# Nanobody substitutions against an AMP-dependent synthetase/ligase domain

The target is an AMP-dependent synthetase/ligase domain-containing protein from Pentapetalae.

Target sequence: MILSGENVEPSVIEEAAMRSSLIQQIVVIGQDQRRLGAIIVPNREEVSLEAKKLMSSSSSIQETEAVKKILREELRKWTWDCSFQVNGPVLVVEEAFTVDNGLMTPTMKVKRDQVSSLYRHQIEELYK

Starting nanobody, numbered sequentially along the chain: QVQLVESGGGLVQAGGSLRLSCAASGRSIGDYDVGWFRQAPGKERDIVAAIMAGSGSTYYADSVKGRFTISRDNAKNTVYLQMNSLKPEDTAVYYCNAILNDEDVSVKKTSWGQGTQVTVSS

The two are predicted to dock like this:
């Protein structure tokens, strides 16, 4: 992956991030962008518990914004040792990537290009 | 670039307390995610605690949760690690590390201190 002329190995970032109990699956995005982004399938139960804590301390925050905030801080924590940070758009998605839906190989690898293509318009809107 | 100097290490008996300081110069420490790390001889460097830029949200390794507290004093441009109920297994060199959170690009700008020795005797 090329980011502003830098060669980025997205699997290093993805593997680090998945050590989090809040992240089920992640795809690093941002080919030819200035900032790395991510598509995240959260561990819904764990994230919902954390989101409820944040919402109880703030009367105006919506769950979708609380979830994004939690996941952004989670990414910063777990990718601390990586040379690159995910400081661009985060797209939170409900549907897991599976062999059955064509987004994962039988060897349990996420098909980055297929996932990125599926969410292309949403990603483009977030990078505007 | 921010420059970091750790201090406050030393020799302490098990059950005792120490307060480590990470004093910053060059830029405001509040702009950075700041973490305390430790490295025992023959071990890899492990995160101990972190405080996030802006929000001040904190995170702790399970091995220190409830015993250690990270805090930030922006007026003194310093991040602290209060270490209570110390155990011999806490013996390590402790480092602070800062990552600039407000960069417009994903390449990290990180700074490490020189480290401060903590030795906990039984």
């Amino acid at each position: 992956m090329i980011l502003s002329g830098e060669n980025v190995e997205p699997s290093v970032i993805e593997e680090a991030a998945m050590r989090s109990s809040l992240i089920q699956q992640i795809v690093v995005i941002g080919q030819d962008q200035r900032r790395l982004g991510a598509i995240i399938v959260p561990n819904r139960e764990e994230v919902s518990l954390e989101a409820k804590k944040l919402m109880s301390s703030s009367s105006s925050i919506q769950e979708t914004e609380a979830v994004k905030k939690i996941l952004r801080e989670e990414l910063r924590k777990w990718t601390w040792d990586c040379s690159f940070q995910v400081n661009g758009p985060v797209l939170v998605v409900e549907e897991a990537f599976t062999v059955d839906n064509g987004l994962m190989t039988p060897t349990m690898k996420v098909k980055r290009d297929q996932v990125s293509s599926l969410y292309r318009h949403q990603i483009e809107e977030l990078y505007k | 670039q921010v420059q970091l100097v750790e201090s406050g290490g030393g020799l302490v008996q098990a059950g005792g307390s120490l307060r480590l300081s990470c004093a910053a110069s060059g830029r405001s420490i509040g702009d950075y995610d700041v973490g305390w790390f430790r490295q025992a001889p023959g071990k890899e460097r492990d995160i101990v605690a972190a405080i996030m830029a802006g929000s001040g949200s904190t995170y702790y390794a399970d091995s220190v949760k409830g015993r250690f507290t990270i805090s930030r004093d922006n007026a003194k441009n310093t991040v602290y690690l209060q270490m209570n109920s110390l155990k011999p297994e806490d013996t390590a060199v402790y480092y602070c590390n800062a990552i600039l959170n407000d960069e417009d690009v994903s390449v990290k700008k990180t700074s490490w201190g020189q480290g401060t020795q903590v030795t906990v005797s039984s």

All structures and binding outcomes here are computed predictions, not measurements.

## CDR3 and the target loops

The first mutant carries V105D in CDR3, and predicted affinity increases. Both valine and aspartate make a backbone hydrogen bond to target N87, while the neighboring binder residue S106 gains a backbone bond to target R34 and packing against Q85. An acid may suit the surroundings of target R34 and R35 better than a hydrophobic side chain. This mutant becomes the parent, the design on which further substitutions are made and judged.

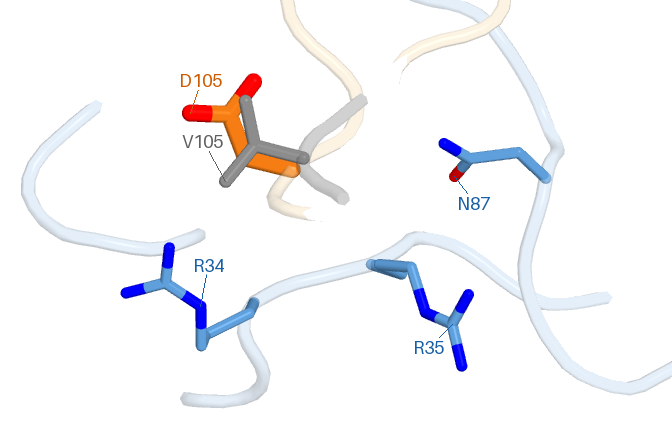
V105D near target R34, R35 and N87, with the old side chain in gray, the new one in orange and target residues in blue. The close-ups each come from a single predicted structure, whose polar contacts are dashed; the description keeps to bonds found in a majority of the models.

Combining N101V and V107A in CDR3 gives a predicted gain. N101 only grazes target R76 and Q85, whereas valine packs against R76, plausibly using the nonpolar stretch of the arginine side chain. A107 keeps the contact that valine makes with target F84, although binder S106 loses its packing on Q85. This comparison cannot divide the credit, and both substitutions pass into the new parent.

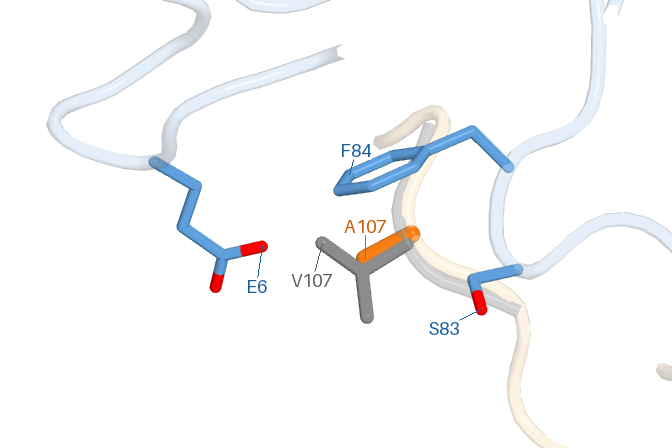
V107A with target E6, S83 and F84.

The CDR3 pair L100S and D104R is predicted to be damaging. Position 100 retains its backbone hydrogen bond to target Q85, and the backbone bond from position 104 moves from target R34 to R35. Placing an arginine beside two others may be electrostatically costly, but the loss of leucine could also matter. The parent is kept.

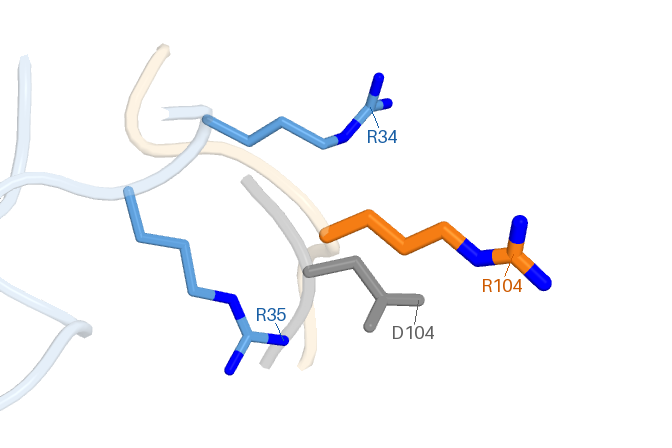
D104R beside target R34 and R35.

## The interface around target R76 and W80

With D33S and V34L in CDR1, predicted affinity falls sharply. In the parent, D33 forms a salt bridge with target R76 and packs against R76 and W80, while V34 has only marginal contact with W80. The mutant cannot be placed reliably on the target, so its contacts are unknown. Removing the charge pair is a plausible cause, though the larger leucine may contribute. Neither substitution is kept.

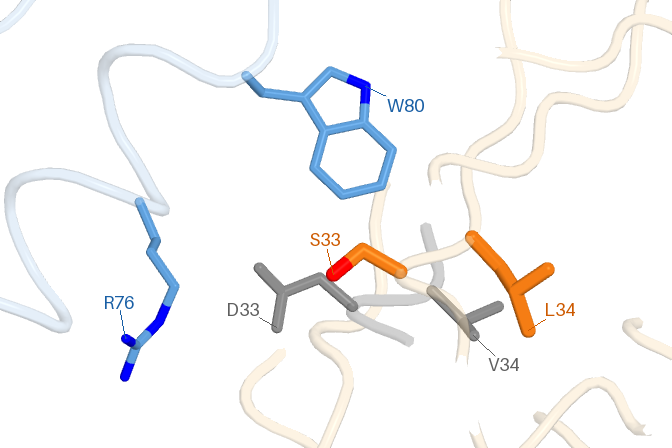
D33S and V34L with target R76 and W80.

V101N restores the starting residue at this CDR3 position, and predicted affinity decreases. Asparagine still packs on target R76 and adds a backbone hydrogen bond to N87, and binder S106 regains its packing on Q85. However, binder M52 loses contact with R76. This single reversal shows that the predictions prefer valine, perhaps because it supports nonpolar packing around the arginine. V101 stays.

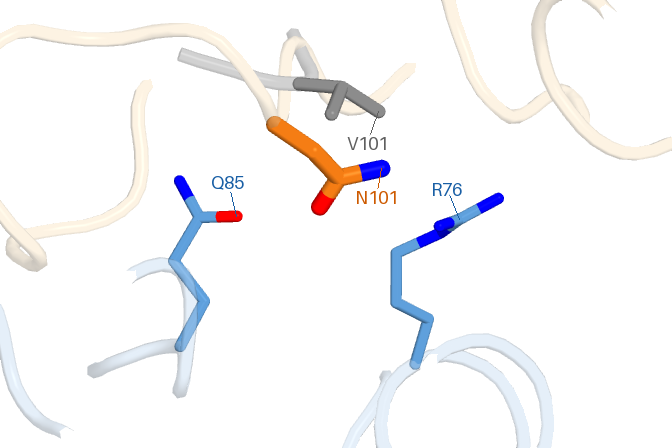
V101N with target R76 and Q85.

A large predicted loss follows I99R in CDR3. Isoleucine packs on target W80. Arginine also reaches W80, packs on R76 and Q85, and hydrogen-bonds to the R76 backbone, but it puts its positive charge close to that of R76. Binder V101 also loses its packing on R76, and D104 its backbone bond to target R34. Repulsion and disturbance of the loop probably outweigh the added contacts, and the parent retains I99.

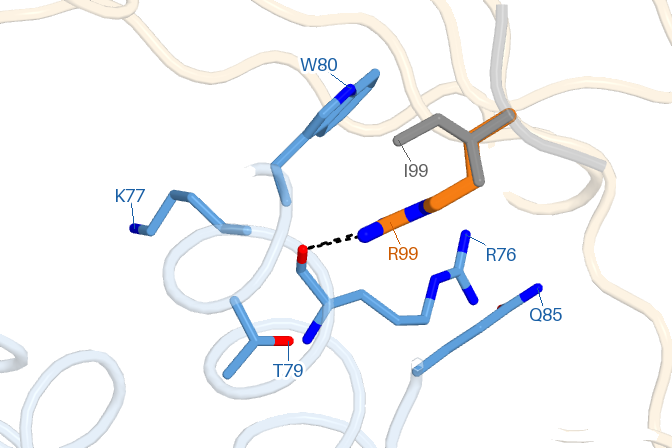
I99R among target R76, K77, T79, W80 and Q85.

Reversing a CDR1 charge with D33R is predicted to be severely damaging. No dependable binding pose emerges. The aspartate that pairs with target R76 and lies against W80 gives way to a longer side chain with the same charge as R76, so an attraction is probably replaced by repulsion and crowding. D33 remains.

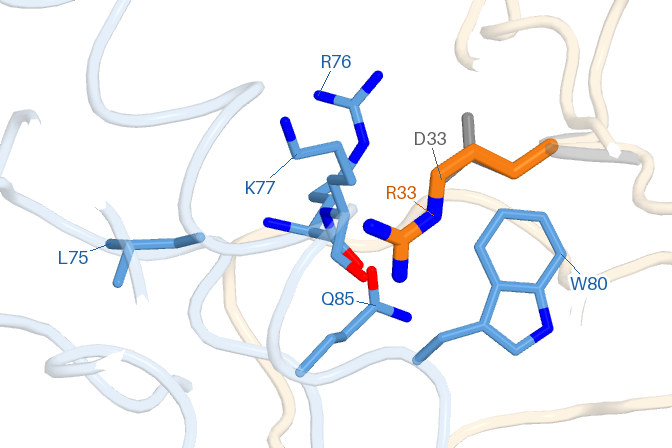
D33R laid onto the parent's pose, with target L75, R76, K77, W80 and Q85.

The next mutant joins G35R in CDR1 with I99L in CDR3, and predicted affinity drops steeply. G35 lies at the edge of contact with target W80, and I99 packs on it. In the mutant the pose shifts: binder R35 packs on target Q85, and L99 on Q85 and N87.

Binder I47 and Y59 now meet W80, and I47 also meets target D81, but D33 and F37 lose W80 and S55 loses its hydrogen bond to target E73. Arginine may overfill the space that glycine leaves, although the two substitutions cannot be separated here. Both are dropped.

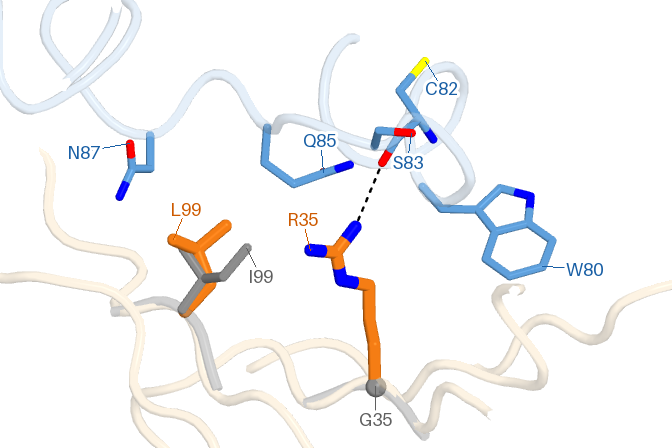
G35R and I99L with target W80, C82, S83, Q85 and N87, the parent laid onto the new pose.

## CDR3 along target F84 and Q85

A107P brings a large predicted loss. Alanine packs on target F84, as valine does in the starting design, but the proline mutant has no trustworthy pose. Position 107 sits between binder S106 and K108, both of which pair their backbones with the target's. Proline restricts backbone angles and lacks an amide hydrogen, so it may distort this stretch. The parent keeps alanine.

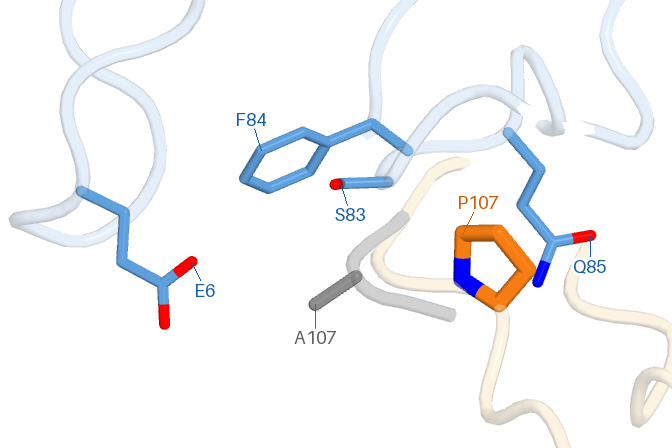
A107P laid onto the parent's pose, with target E6, S83, F84 and Q85.

When S106I and K108R are made together, predicted affinity decreases greatly. In the parent, S106 hydrogen-bonds to target N87 and the backbones of R34, L36 and Q85, and packs on L36. K108 lies along target C82 through Q85, bonds to the backbones of T79, W80 and C82, and pairs its own backbone with S83.

In the shifted mutant pose, I106 packs on target L3 and F84, and R108 holds no stable contact. Binder K109 picks up bonds to the W80 and C82 backbones, but A50, M52 and S55 lose contacts with target W80, R76 and E73, respectively. Either substitution could be responsible, and neither is carried forward.

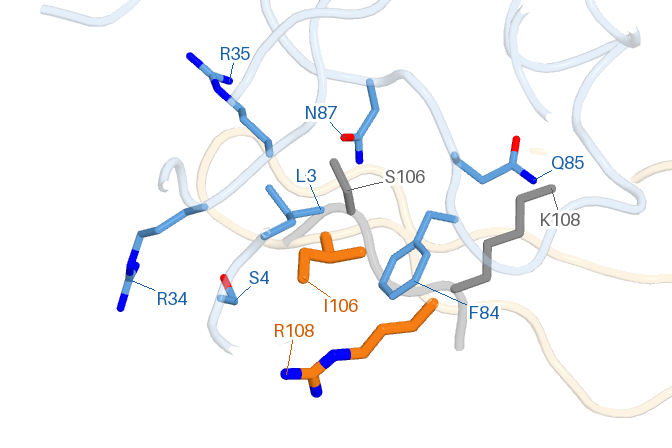
S106I and K108R with target L3, S4, R34, R35, F84, Q85 and N87.

## CDR1 and CDR2 at the target helix

Predicted affinity falls sharply with D33T in CDR1, and the binding pose is again uncertain. Threonine is close to aspartate in size but cannot form the salt bridge with target R76. Serine, arginine and threonine mutants all share this outcome, the last two as single substitutions, which suggests that the negative charge matters. The parent is unchanged.

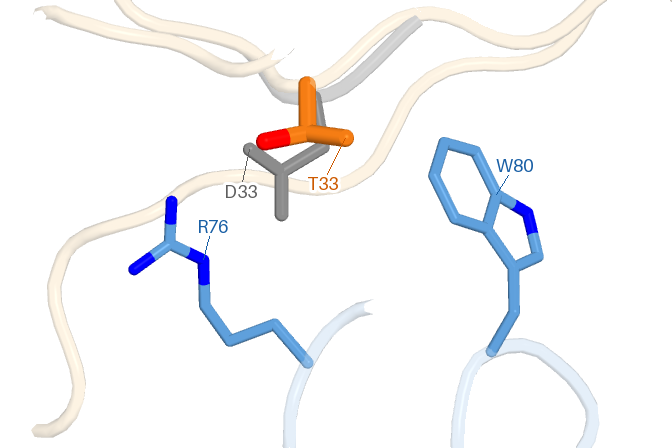
D33T laid onto the parent's pose, with target R76 and W80.

Y59W in CDR2 is predicted to be tolerated, with essentially no change in affinity. Tryptophan packs on target K77 as tyrosine does, and binder I47 gains contact with target W80. Either aromatic ring seems able to cover the hydrocarbon part of the lysine. With no clear advantage to the larger ring, Y59 stays.

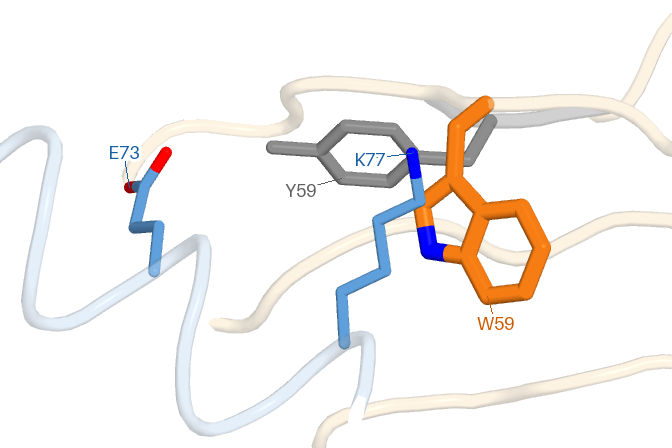
Y59W beside target E73 and K77.

Pairing Y59V in CDR2 with D102P in CDR3 is predicted to be highly damaging. Valine still packs on target K77, position 102 has no persistent target contact before or after, and binder I47 gains contact with W80. However, binder S57 loses its hydrogen bond to target E73, and L100 its backbone bond to Q85. The smaller side chain, a stiffened CDR3, or both could be the cause. The pair is discarded.

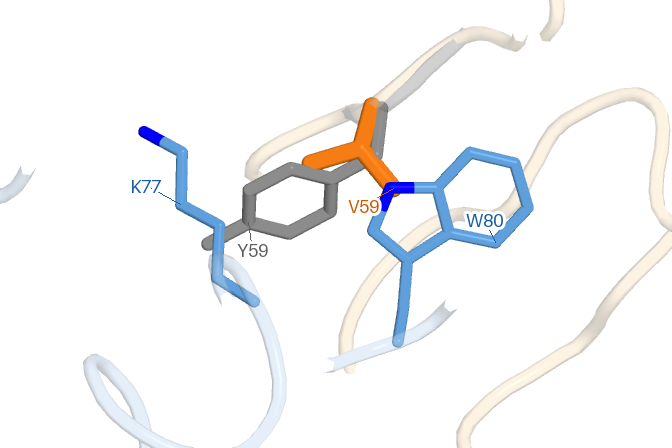
Y59V with target K77 and W80, the parent laid onto the new pose.

## Contacts with the target backbone

With D104G in CDR3, predicted affinity rises. Aspartate makes a backbone hydrogen bond to target R34, while glycine bonds through its backbone to R34, R35 and N87. Glycine can adopt angles that other residues disfavor, which may let the loop settle closer. The acid is evidently dispensable here, so its removal alone is unlikely to explain the earlier predicted loss with L100S and D104R. This mutant becomes the parent.

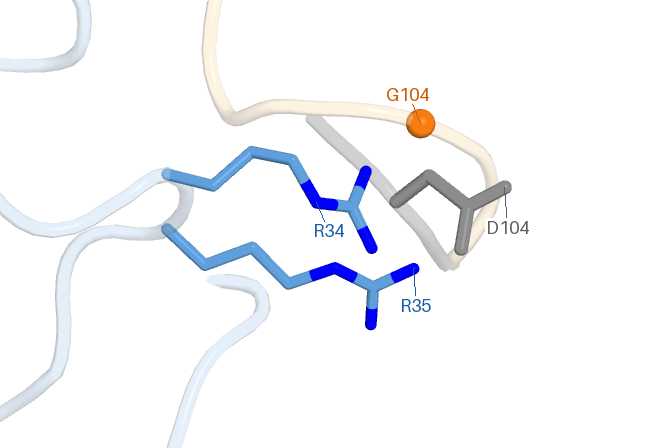
D104G beside target R34 and R35.

G35K in CDR1 produces a large predicted loss. Where glycine only brushes target W80, lysine hydrogen-bonds to the W80 backbone, but the nanobody adopts a different pose. As with arginine at this position, a long, positive side chain seems incompatible with the parent's fit around the tryptophan. G35 is retained.

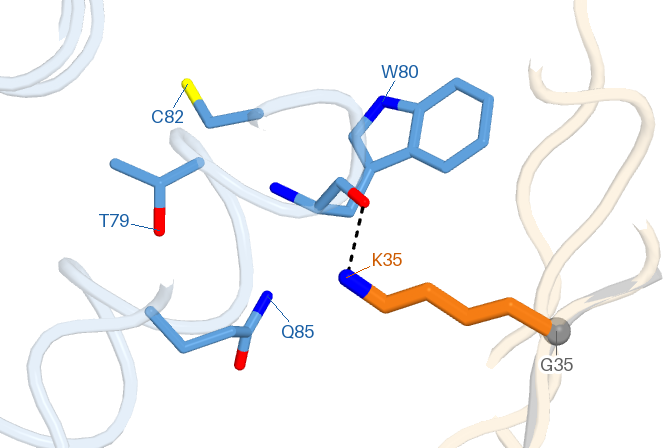
G35K with target T79, W80, C82 and Q85, the parent laid onto the new pose.

For S106E in CDR3, predicted affinity decreases markedly. Glutamate keeps none of serine's contacts with target R34, L36, Q85 and N87. Binder L100 and G104 also lose backbone bonds to Q85 and N87, respectively, and M52 leaves target R76. New contacts from binder Y59 to target W78 and from binder E103 to target R35 do not compensate. The site probably needs a small hydrogen-bonding side chain, which neither glutamate nor isoleucine provides. Serine stays.

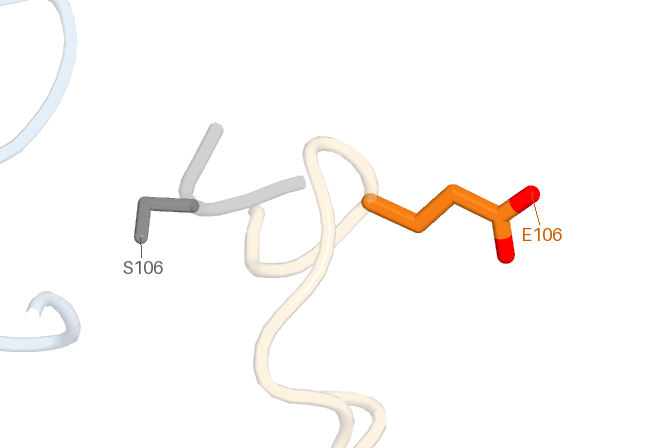
S106E with the parent laid onto the new pose, where no target residue is close enough to be drawn.

K108H in CDR3 is predicted to be strongly damaging. Histidine makes no lasting target contact, giving up lysine's hydrogen bonds and packing from target T79 to Q85. The pose shifts, with binder I47, N97 and I99 gaining packing on target K77, W80 and R76, respectively, while A50, M52 and S55 lose contacts. Lysine's slender chain and compact charged tip probably reach a cluster of backbone carbonyls in a way that neither histidine nor arginine matches. The parent keeps K108.

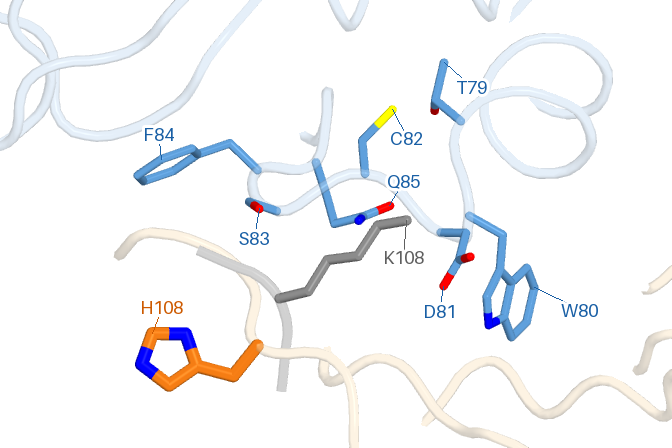
K108H with target T79, W80, D81, C82, S83, F84 and Q85.

## The whole interface

The best design carries N101V, D104G, V105D and V107A, all in CDR3. Its predicted affinity is much higher than that of the starting nanobody, and its interface is modelled with confidence.

Final sequence: QVQLVESGGGLVQAGGSLRLSCAASGRSIGDYDVGWFRQAPGKERDIVAAIMAGSGSTYYADSVKGRFTISRDNAKNTVYLQMNSLKPEDTAVYYCNAILVDEGDSAKKTSWGQGTQVTVSS

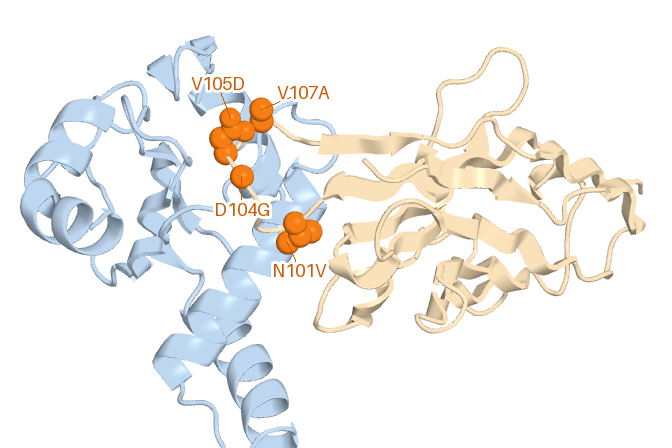
The final complex, with the target in pale blue, the binder in pale orange and side chains that differ from the start as orange spheres.

Around target R76 and W80, the predictions favor aspartate at binder position 33, nonpolar side chains at 99 and 101, and glycine at 35. Binder F37, A50, M52 and N97 complete the surroundings of W80, and S55 and S57 hydrogen-bond to target E73, though these positions are not varied here. Tyrosine or tryptophan at binder position 59 suits target K77.

Along the target loops, the predictions favor a CDR3 that fits closely against the backbone: flexible glycine at 104, aspartate at 105 against target R34, small polar serine at 106, a small nonpolar residue at 107 against target F84, and lysine at 108. They argue against removing the charge at 33, adding positive charge near target R76, placing long basic side chains at 35, introducing proline at 107, and replacing S106 or K108 with bulkier residues.